Biochemist: The target is a nitroreductase domain-containing protein from Actinomycetota: MGWFRRRRREARVAREDRQVPDALRDHLTHFVATRRGVEAWVEQPTSFNKPSLLLVAADGESTRRGLPSAAYGYEFAARCNIPCYDAGVVPYPKRMREYGLRAKRARQ

The starting nanobody is: EVQLVESGGGVVQPGRSLRLSCAASGFSISNNPMHWVRQAPGKGLEWIGNIWFAGDTSYNPSLKSLVTISRDDSTNTLYLQMNSLRAEDTAIYYCARLIVVRASGTITAASWGKGTLVTVSS

The predicted pose of the binder on its target:
Amino acid sequence: MGWFRRRRREARVAREDRQVPDALRDHLTHFVATRRGVEAWVEQPTSFNKPSLLLVAADGESTRRGLPSAAYGYEFAARCNIPCYDAGVVPYPKRMREYGLRAKRARQ
Amino acid sequence: EVQLVESGGGVVQPGRSLRLSCAASGFSISNNPMHWVRQAPGKGLEWIGNIWFAGDTSYNPSLKSLVTISRDDSTNTLYLQMNSLRAEDTAIYYCARLIVVRASGTITAASWGKGTLVTVSS
Repeated sequence: MGWFRRRRREARVAREDRQVPDALRDHLTHFVATRRGVEAWVEQPTSFNKPSLLLVAADGESTRRGLPSAAYGYEFAARCNIPCYDAGVVPYPKRMREYGLRAKRARQ
Repeated sequence: EVQLVESGGGVVQPGRSLRLSCAASGFSISNNPMHWVRQAPGKGLEWIGNIWFAGDTSYNPSLKSLVTISRDDSTNTLYLQMNSLRAEDTAIYYCARLIVVRASGTITAASWGKGTLVTVSS
């Protein structure tokens, strides 16, 4: 019966070794650096989800990543010199939905 | 040098309409999300709405039926049209670039105008 406990423990240790801040920072930074007109939305945590950051570019392309804290999201946007909004206060932009519809049609 | 200058405020009677202007210099408003924010006496800052690339707009849901944001790229000027003004619309109105809006209601910006006062009074 110890075999199942050991396997779960080993999987948990492997996850804990990940360098979440570096990979997260690099992805978000790359998105901002390669797109025009990026704006940020901080999505507050729920009982089931960590806080997250949604980035939306000028053409409506977006990316979303879980954050270690809401403060991290605001600090990231400040470092990138981009606007940053609480998602409960500022609505998501129409251009994001419109981009998704265009991308869906192009795939057929 | 980045500058934002609001104008068009004044004293108006309830039920009237008013259009505010924000003249921008030192950057192009067509390349930046632009925002209107107001502050009523004794209150915190309230986000009104924005206009972005291609003319796409978003509004504070509580104000959506009362306001319209537009711009003229050739004069680098942002506009706020307000209709059916009420006493509670009395406030200093600001235009802003690079806005941060927090869940607490705190609003900051990298660039603010000086504000223009609108007084709605009988």

Structural biologist: Every structure and every effect of a change here is inferred from computer predictions, not measured.

Biochemist: Numbering each chain sequentially, what is the predicted consequence of the binder change V101E?

Structural biologist: Far weaker engagement. In CDR3, V101 forms backbone hydrogen bonds with target Y74, C84 and D86, and nestles against Y85, V89 and V90. With glutamate, the binder cannot be placed reliably, perhaps because burying a charge in that hydrophobic patch is costly.

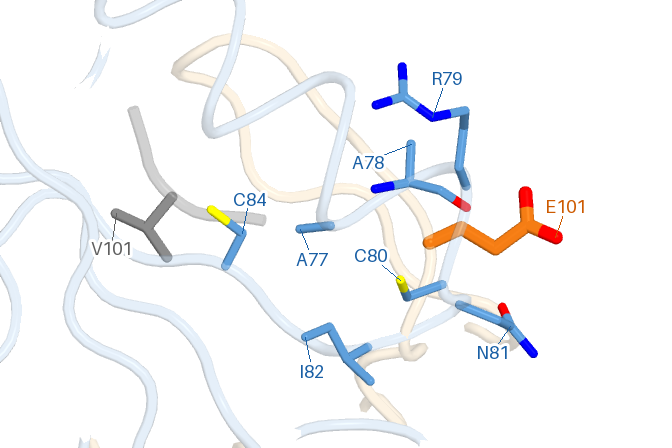
V101E laid onto the parent's pose, with the old side chain gray, the new one orange, and target residues A77 to I82 and C84 blue. In every panel, a dashed line is a polar contact in that particular model; the description keeps to bonds found in a majority of the models.

Biochemist: Is V101M expected to improve on the parent, our best design so far?

Structural biologist: No, it is worse. Methionine keeps the backbone bonds but loses target V89, and binder W52 loses its hydrogen bond to target E39. A long, flexible chain may fit less well than a compact, branched one.

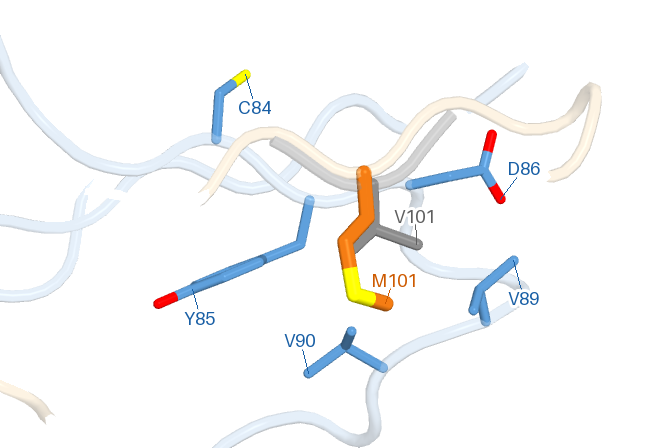
V101M beside target C84, Y85, D86, V89 and V90.

Biochemist: Following P33M, how does the binder compare?

Structural biologist: It is predicted to bind worse. This CDR1 position still touches target E39 and P83 and adds G37. However, binder W52 loses its hydrogen bond, and binder D56 approaches the similarly negative target E98. The extra bulk may displace CDR2.

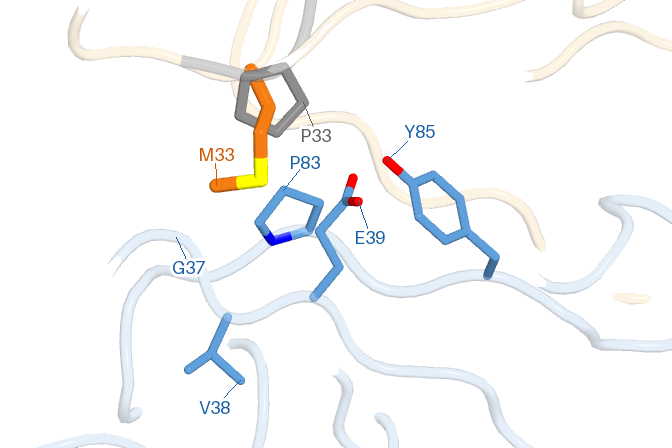
P33M near target G37, E39, P83 and Y85.

Biochemist: Gain, loss or no change from D56R/V101H?

Structural biologist: A large predicted loss. In the parent, CDR2's D56 only grazes target R95, while V101 is closely engaged. That makes histidine the likelier cause, but the variant has no dependable pose, and this step cannot separate the changes.

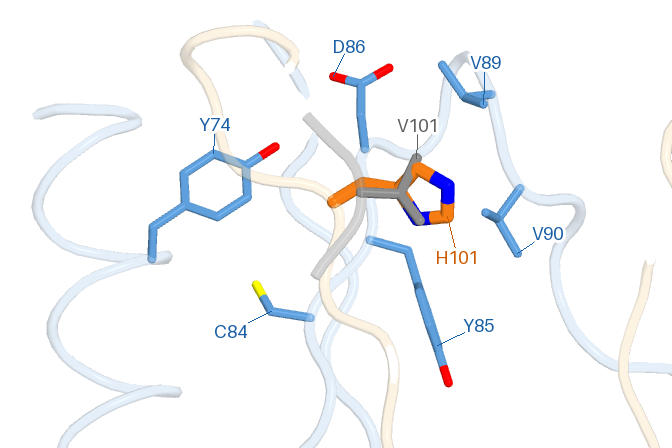
V101H laid onto the parent's pose, near target Y74, Y85, V89 and V90.

Biochemist: What should V101W/R102V do to engagement?

Structural biologist: Probably weaken it greatly. Tryptophan reaches the same hydrophobic patch but loses the backbone bond to target D86, and V102 keeps little of arginine's contact with target Y74. Binder L98 and A103 also lose contacts, and W52 settles differently. The large ring may distort the loop, though neither change is isolated.

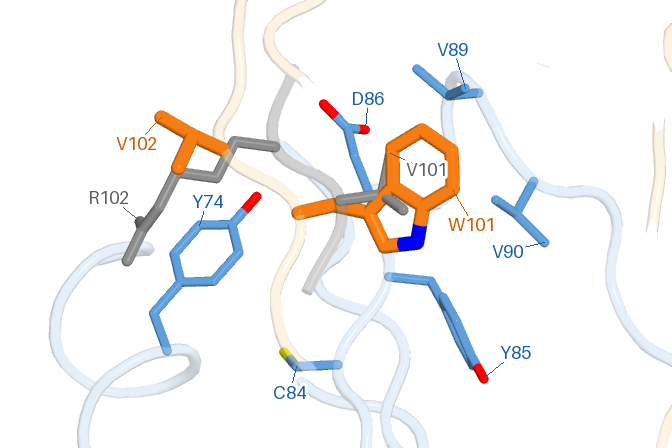
V101W/R102V with target Y74, C84 to D86, V89 and V90.

Biochemist: Is W52Q predicted to be an improvement?

Structural biologist: No, roughly equal. In CDR2, W52 hydrogen-bonds to target E39 and lies against E39, A58 and R95. Glutamine keeps only the packing against E39, so neither the ring nor its hydrogen bond seems essential.

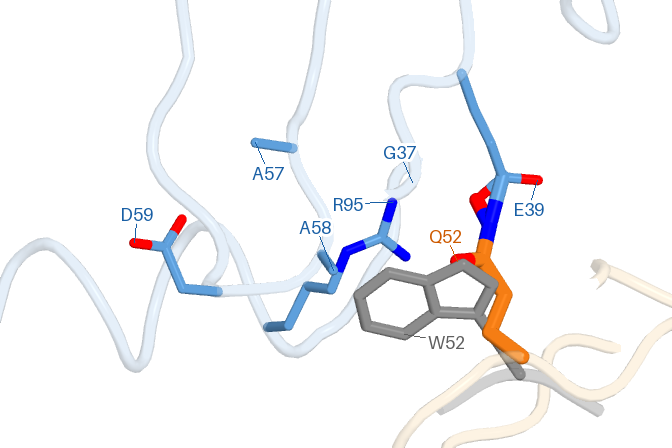
W52Q near target E39, A58 and R95.

Biochemist: How does binding compare after N31Y?

Structural biologist: It is modelled as comparable. Both side chains merely brush target R36, suggesting a peripheral position. Binder W52 loses its hydrogen bond here without evident cost.

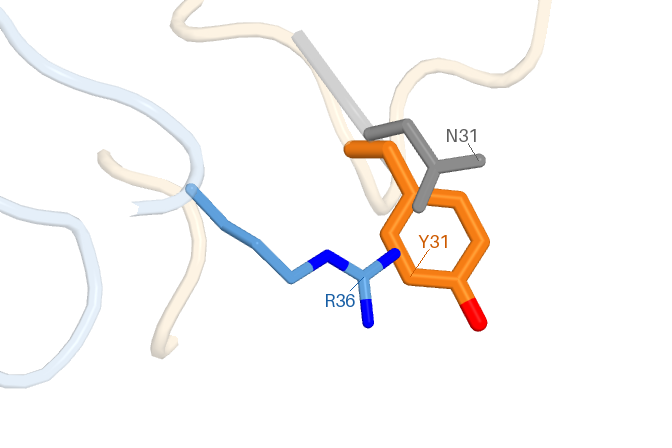
N31Y beside target R36.

Biochemist: Gain, loss or no change from I99F?

Structural biologist: A predicted loss. Either CDR3 residue pairs with the backbone of target C84 and rests against Y85. Binder W52's hydrogen bond disappears, but that was tolerated before, so the contacts leave this unexplained. The ring may simply be too bulky.

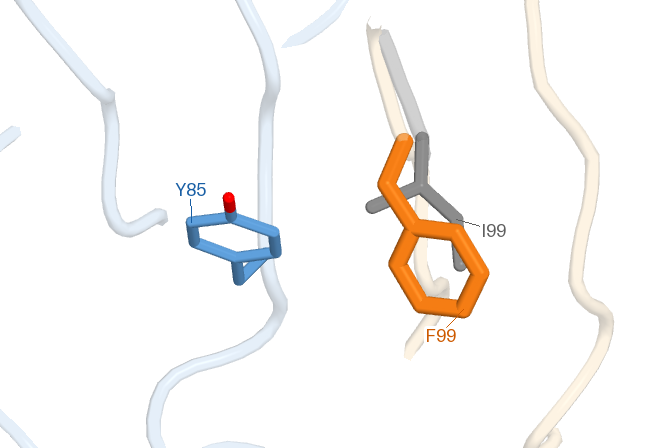
I99F beside target Y85.

Biochemist: What do you predict for P33L/I99Y?

Structural biologist: Much weaker engagement. The parent's P33 touches target E39 and P83, and its I99 meets target C84 and Y85, but the variant yields no trustworthy placement. Enlarging both residues may crowd the interface; their shares of the loss are unknown.

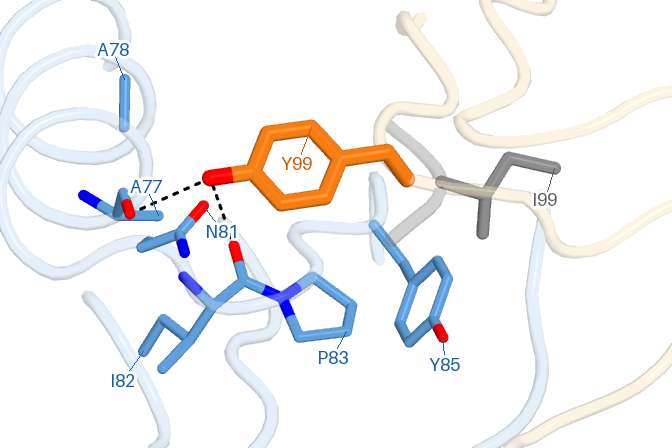
I99Y with target N81, I82, P83 and Y85.

Biochemist: Would F53Q/I99V improve on the parent?

Structural biologist: Yes, it is a predicted improvement and becomes the parent. Position 53 goes from packing against target A58 to skimming R36, G37 and A58, while V99 preserves isoleucine's contacts. Binder D56 now touches target K94 and hydrogen-bonds to its backbone, and binder W52 loses its bond to target E39. Smaller side chains may let the loops resettle, but neither change can take sole credit.

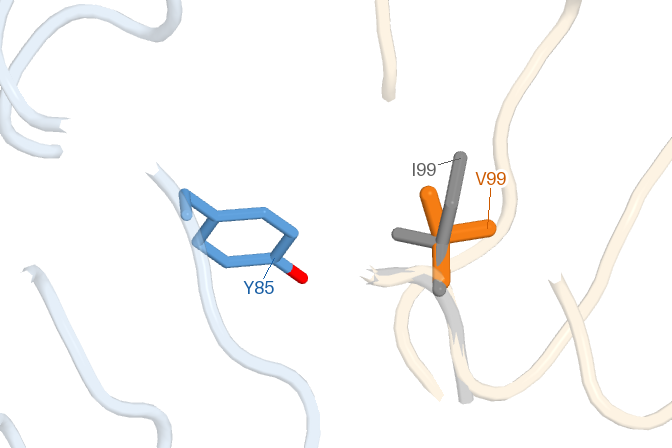
I99V beside target Y85.

Biochemist: Following W52R, how does the binder compare?

Structural biologist: It is expected to bind comparably. In this parent, W52 contacts target E39, W41, Y85, V90 and P93. Arginine gains a salt bridge to E39 but leaves Y85 and V90 and sits near the target's positive R95. Binder D56 also lets go of target K94, so gains and losses may cancel.

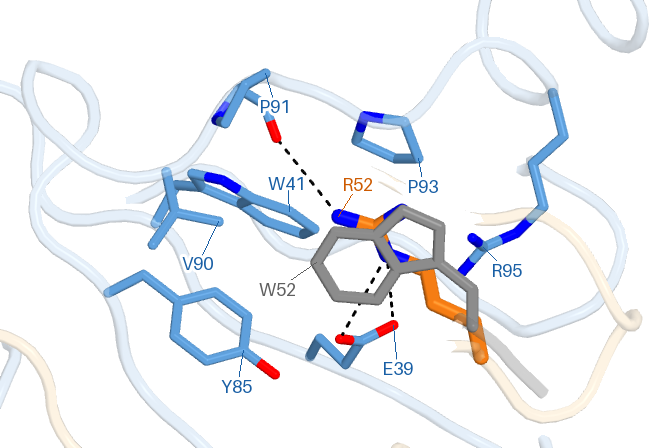
W52R among target E39, W41, Y85, P93 and R95.

Biochemist: Gain, loss or no change from V101I?

Structural biologist: A predicted gain, and it is carried forward. Isoleucine keeps the backbone bonds and the packing against target Y85 and V89, though not V90. The contacts alone don't explain the gain. Possibly it fills the space better while retaining valine's beta branching, which favors an extended backbone.

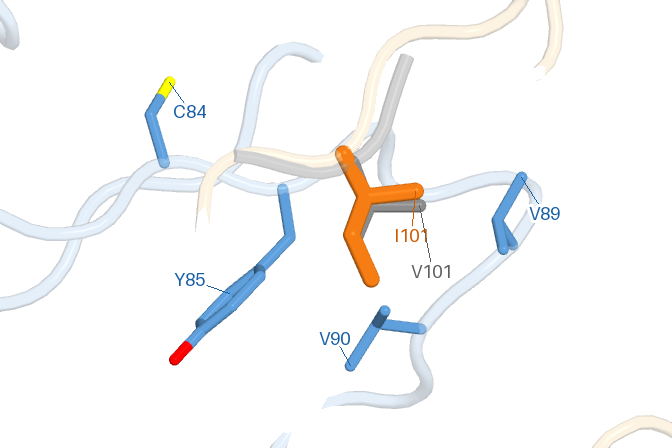
V101I with target C84, Y85, V89 and V90.

Biochemist: What is the likely consequence of I101H?

Structural biologist: Far weaker predicted engagement. Histidine still pairs with the backbone of target C84 and D86 and touches V89 and V90, but loses the bond to Y74 and the packing against Y85. A flat, polar ring seems a poor substitute for a branched hydrocarbon.

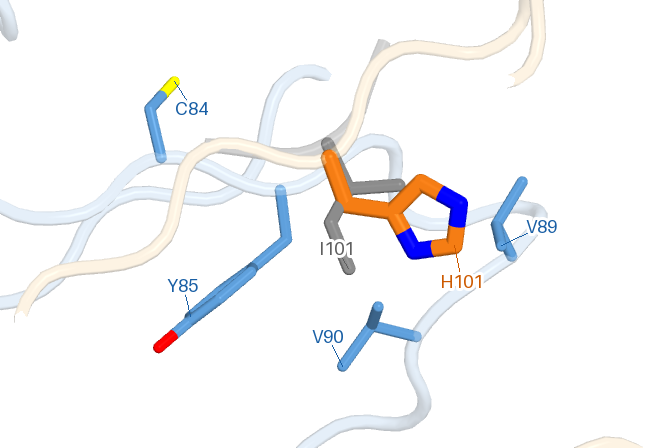
I101H with target C84, Y85, V89 and V90.

Biochemist: Is S58N/L98I predicted to be an improvement?

Structural biologist: No, about equal. Position 58 touches target P91 either way. In CDR3, I98 adds target N81 and I82 to leucine's contact with P83. Meanwhile binder W47 loses target V89 and binder W52 loses target Y85, perhaps offsetting that.

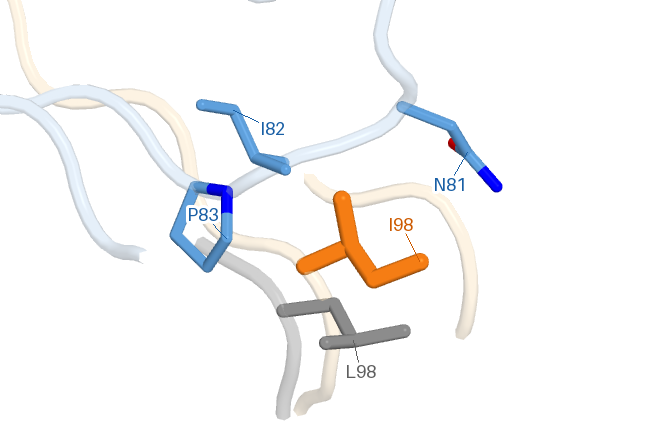
L98I beside target N81, I82 and P83.

Biochemist: How does binding compare after W52D?

Structural biologist: It is predicted to be better, making this the parent. Aspartate trades tryptophan's broad packing for a salt bridge with target R95. Binder L98 gains contact with target N81 and I82, and binder V99 with target Y85. Since glutamine and arginine were neutral in earlier parents, the benefit plausibly comes from a short, negative side chain.

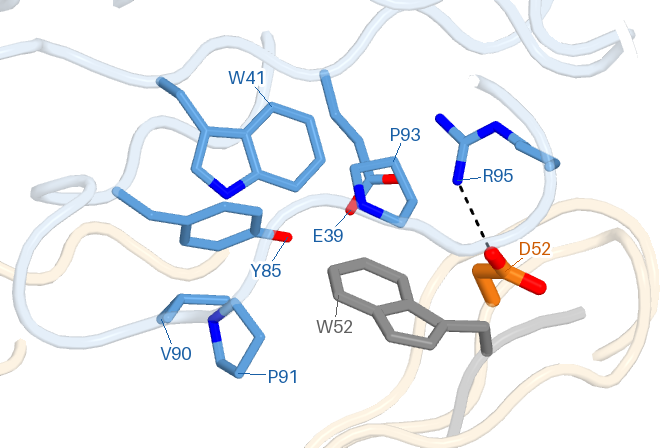
W52D among target E39, W41, Y85, P93 and R95.

Biochemist: Gain, loss or no change from L98N?

Structural biologist: Essentially no predicted change. Leucine's packing against target N81 and I82 gives way to a hydrogen bond with N81, apparently an even exchange.

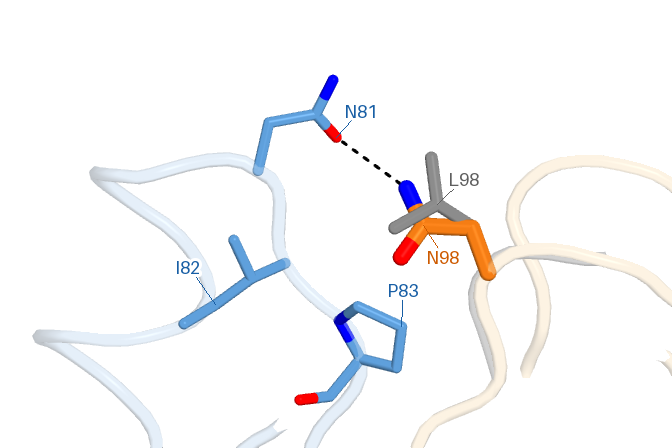
L98N beside target N81, I82 and P83.

Biochemist: What should P33G do to engagement?

Structural biologist: Probably little. Proline rests against target E39 and glycine scarcely reaches it, so that contact seems to contribute little.

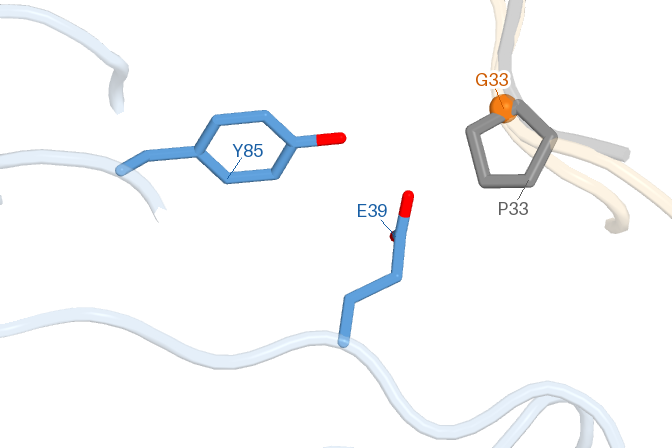
P33G near target E39 and Y85.

Biochemist: Is P33R expected to improve on the parent?

Structural biologist: No, it is a step backward. Arginine keeps proline's contact with target E39, adds a salt bridge there and reaches Y85. Yet it also nears the target's positive R95, and binder L98 loses target N81 and I82. Bulk, as suspected for methionine, and repulsion may outweigh the new pairing.

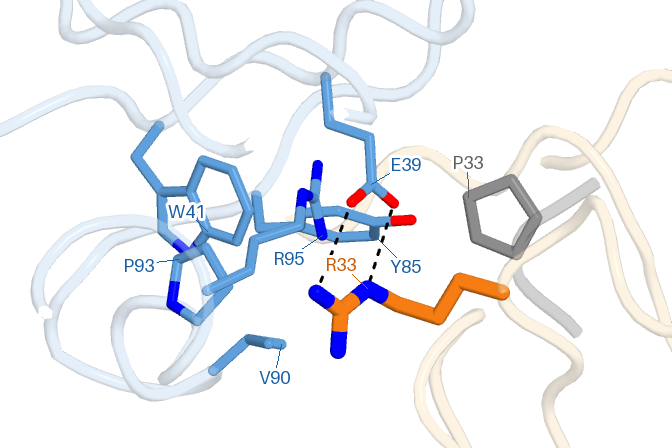
P33R among target E39, W41, Y85 and R95.

Biochemist: Which design comes out best overall?

Structural biologist: The one carrying W52D/Q53 in CDR2 and V99 and I101 in CDR3, that is, W52D/F53Q/I99V/V101I. It is predicted to bind far better than the start, with a confidently modelled interface: EVQLVESGGGVVQPGRSLRLSCAASGFSISNNPMHWVRQAPGKGLEWIGNIDQAGDTSYNPSLKSLVTISRDDSTNTLYLQMNSLRAEDTAIYYCARLVVIRASGTITAASWGKGTLVTVSS

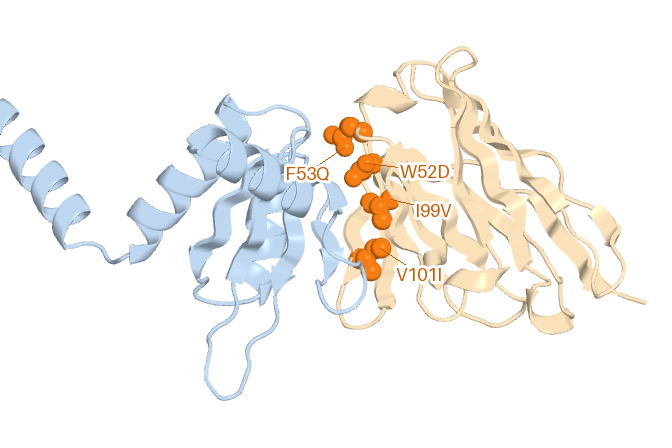
The whole final complex, with the target pale blue, the binder pale orange and side chains that differ from the start as orange spheres.

Biochemist: So what does this target want from a binder?

Structural biologist: The predictions favor a CDR3 that pairs backbone to backbone with the target strand at C84 and D86, using compact, beta-branched hydrophobic residues: valine at 99 and isoleucine at 101, both against target Y85. Around them, binder H35 hydrogen-bonds to that tyrosine, framework W47 covers target V89 to P91, and binder V100 and R102 lean on target Y74.

In CDR2, they favor aspartate at 52 opposite target R95. Glutamine at 53 bonds to the backbone of target G37 in the final model, though its own contribution is never isolated. Binder position 33 does best small, while 31 and 98 tolerate the alternatives tried.

The predictions argue against charged, aromatic or long flexible side chains at 101, rings at 99 and bulk at 33, even when the larger residue adds contacts or a salt bridge.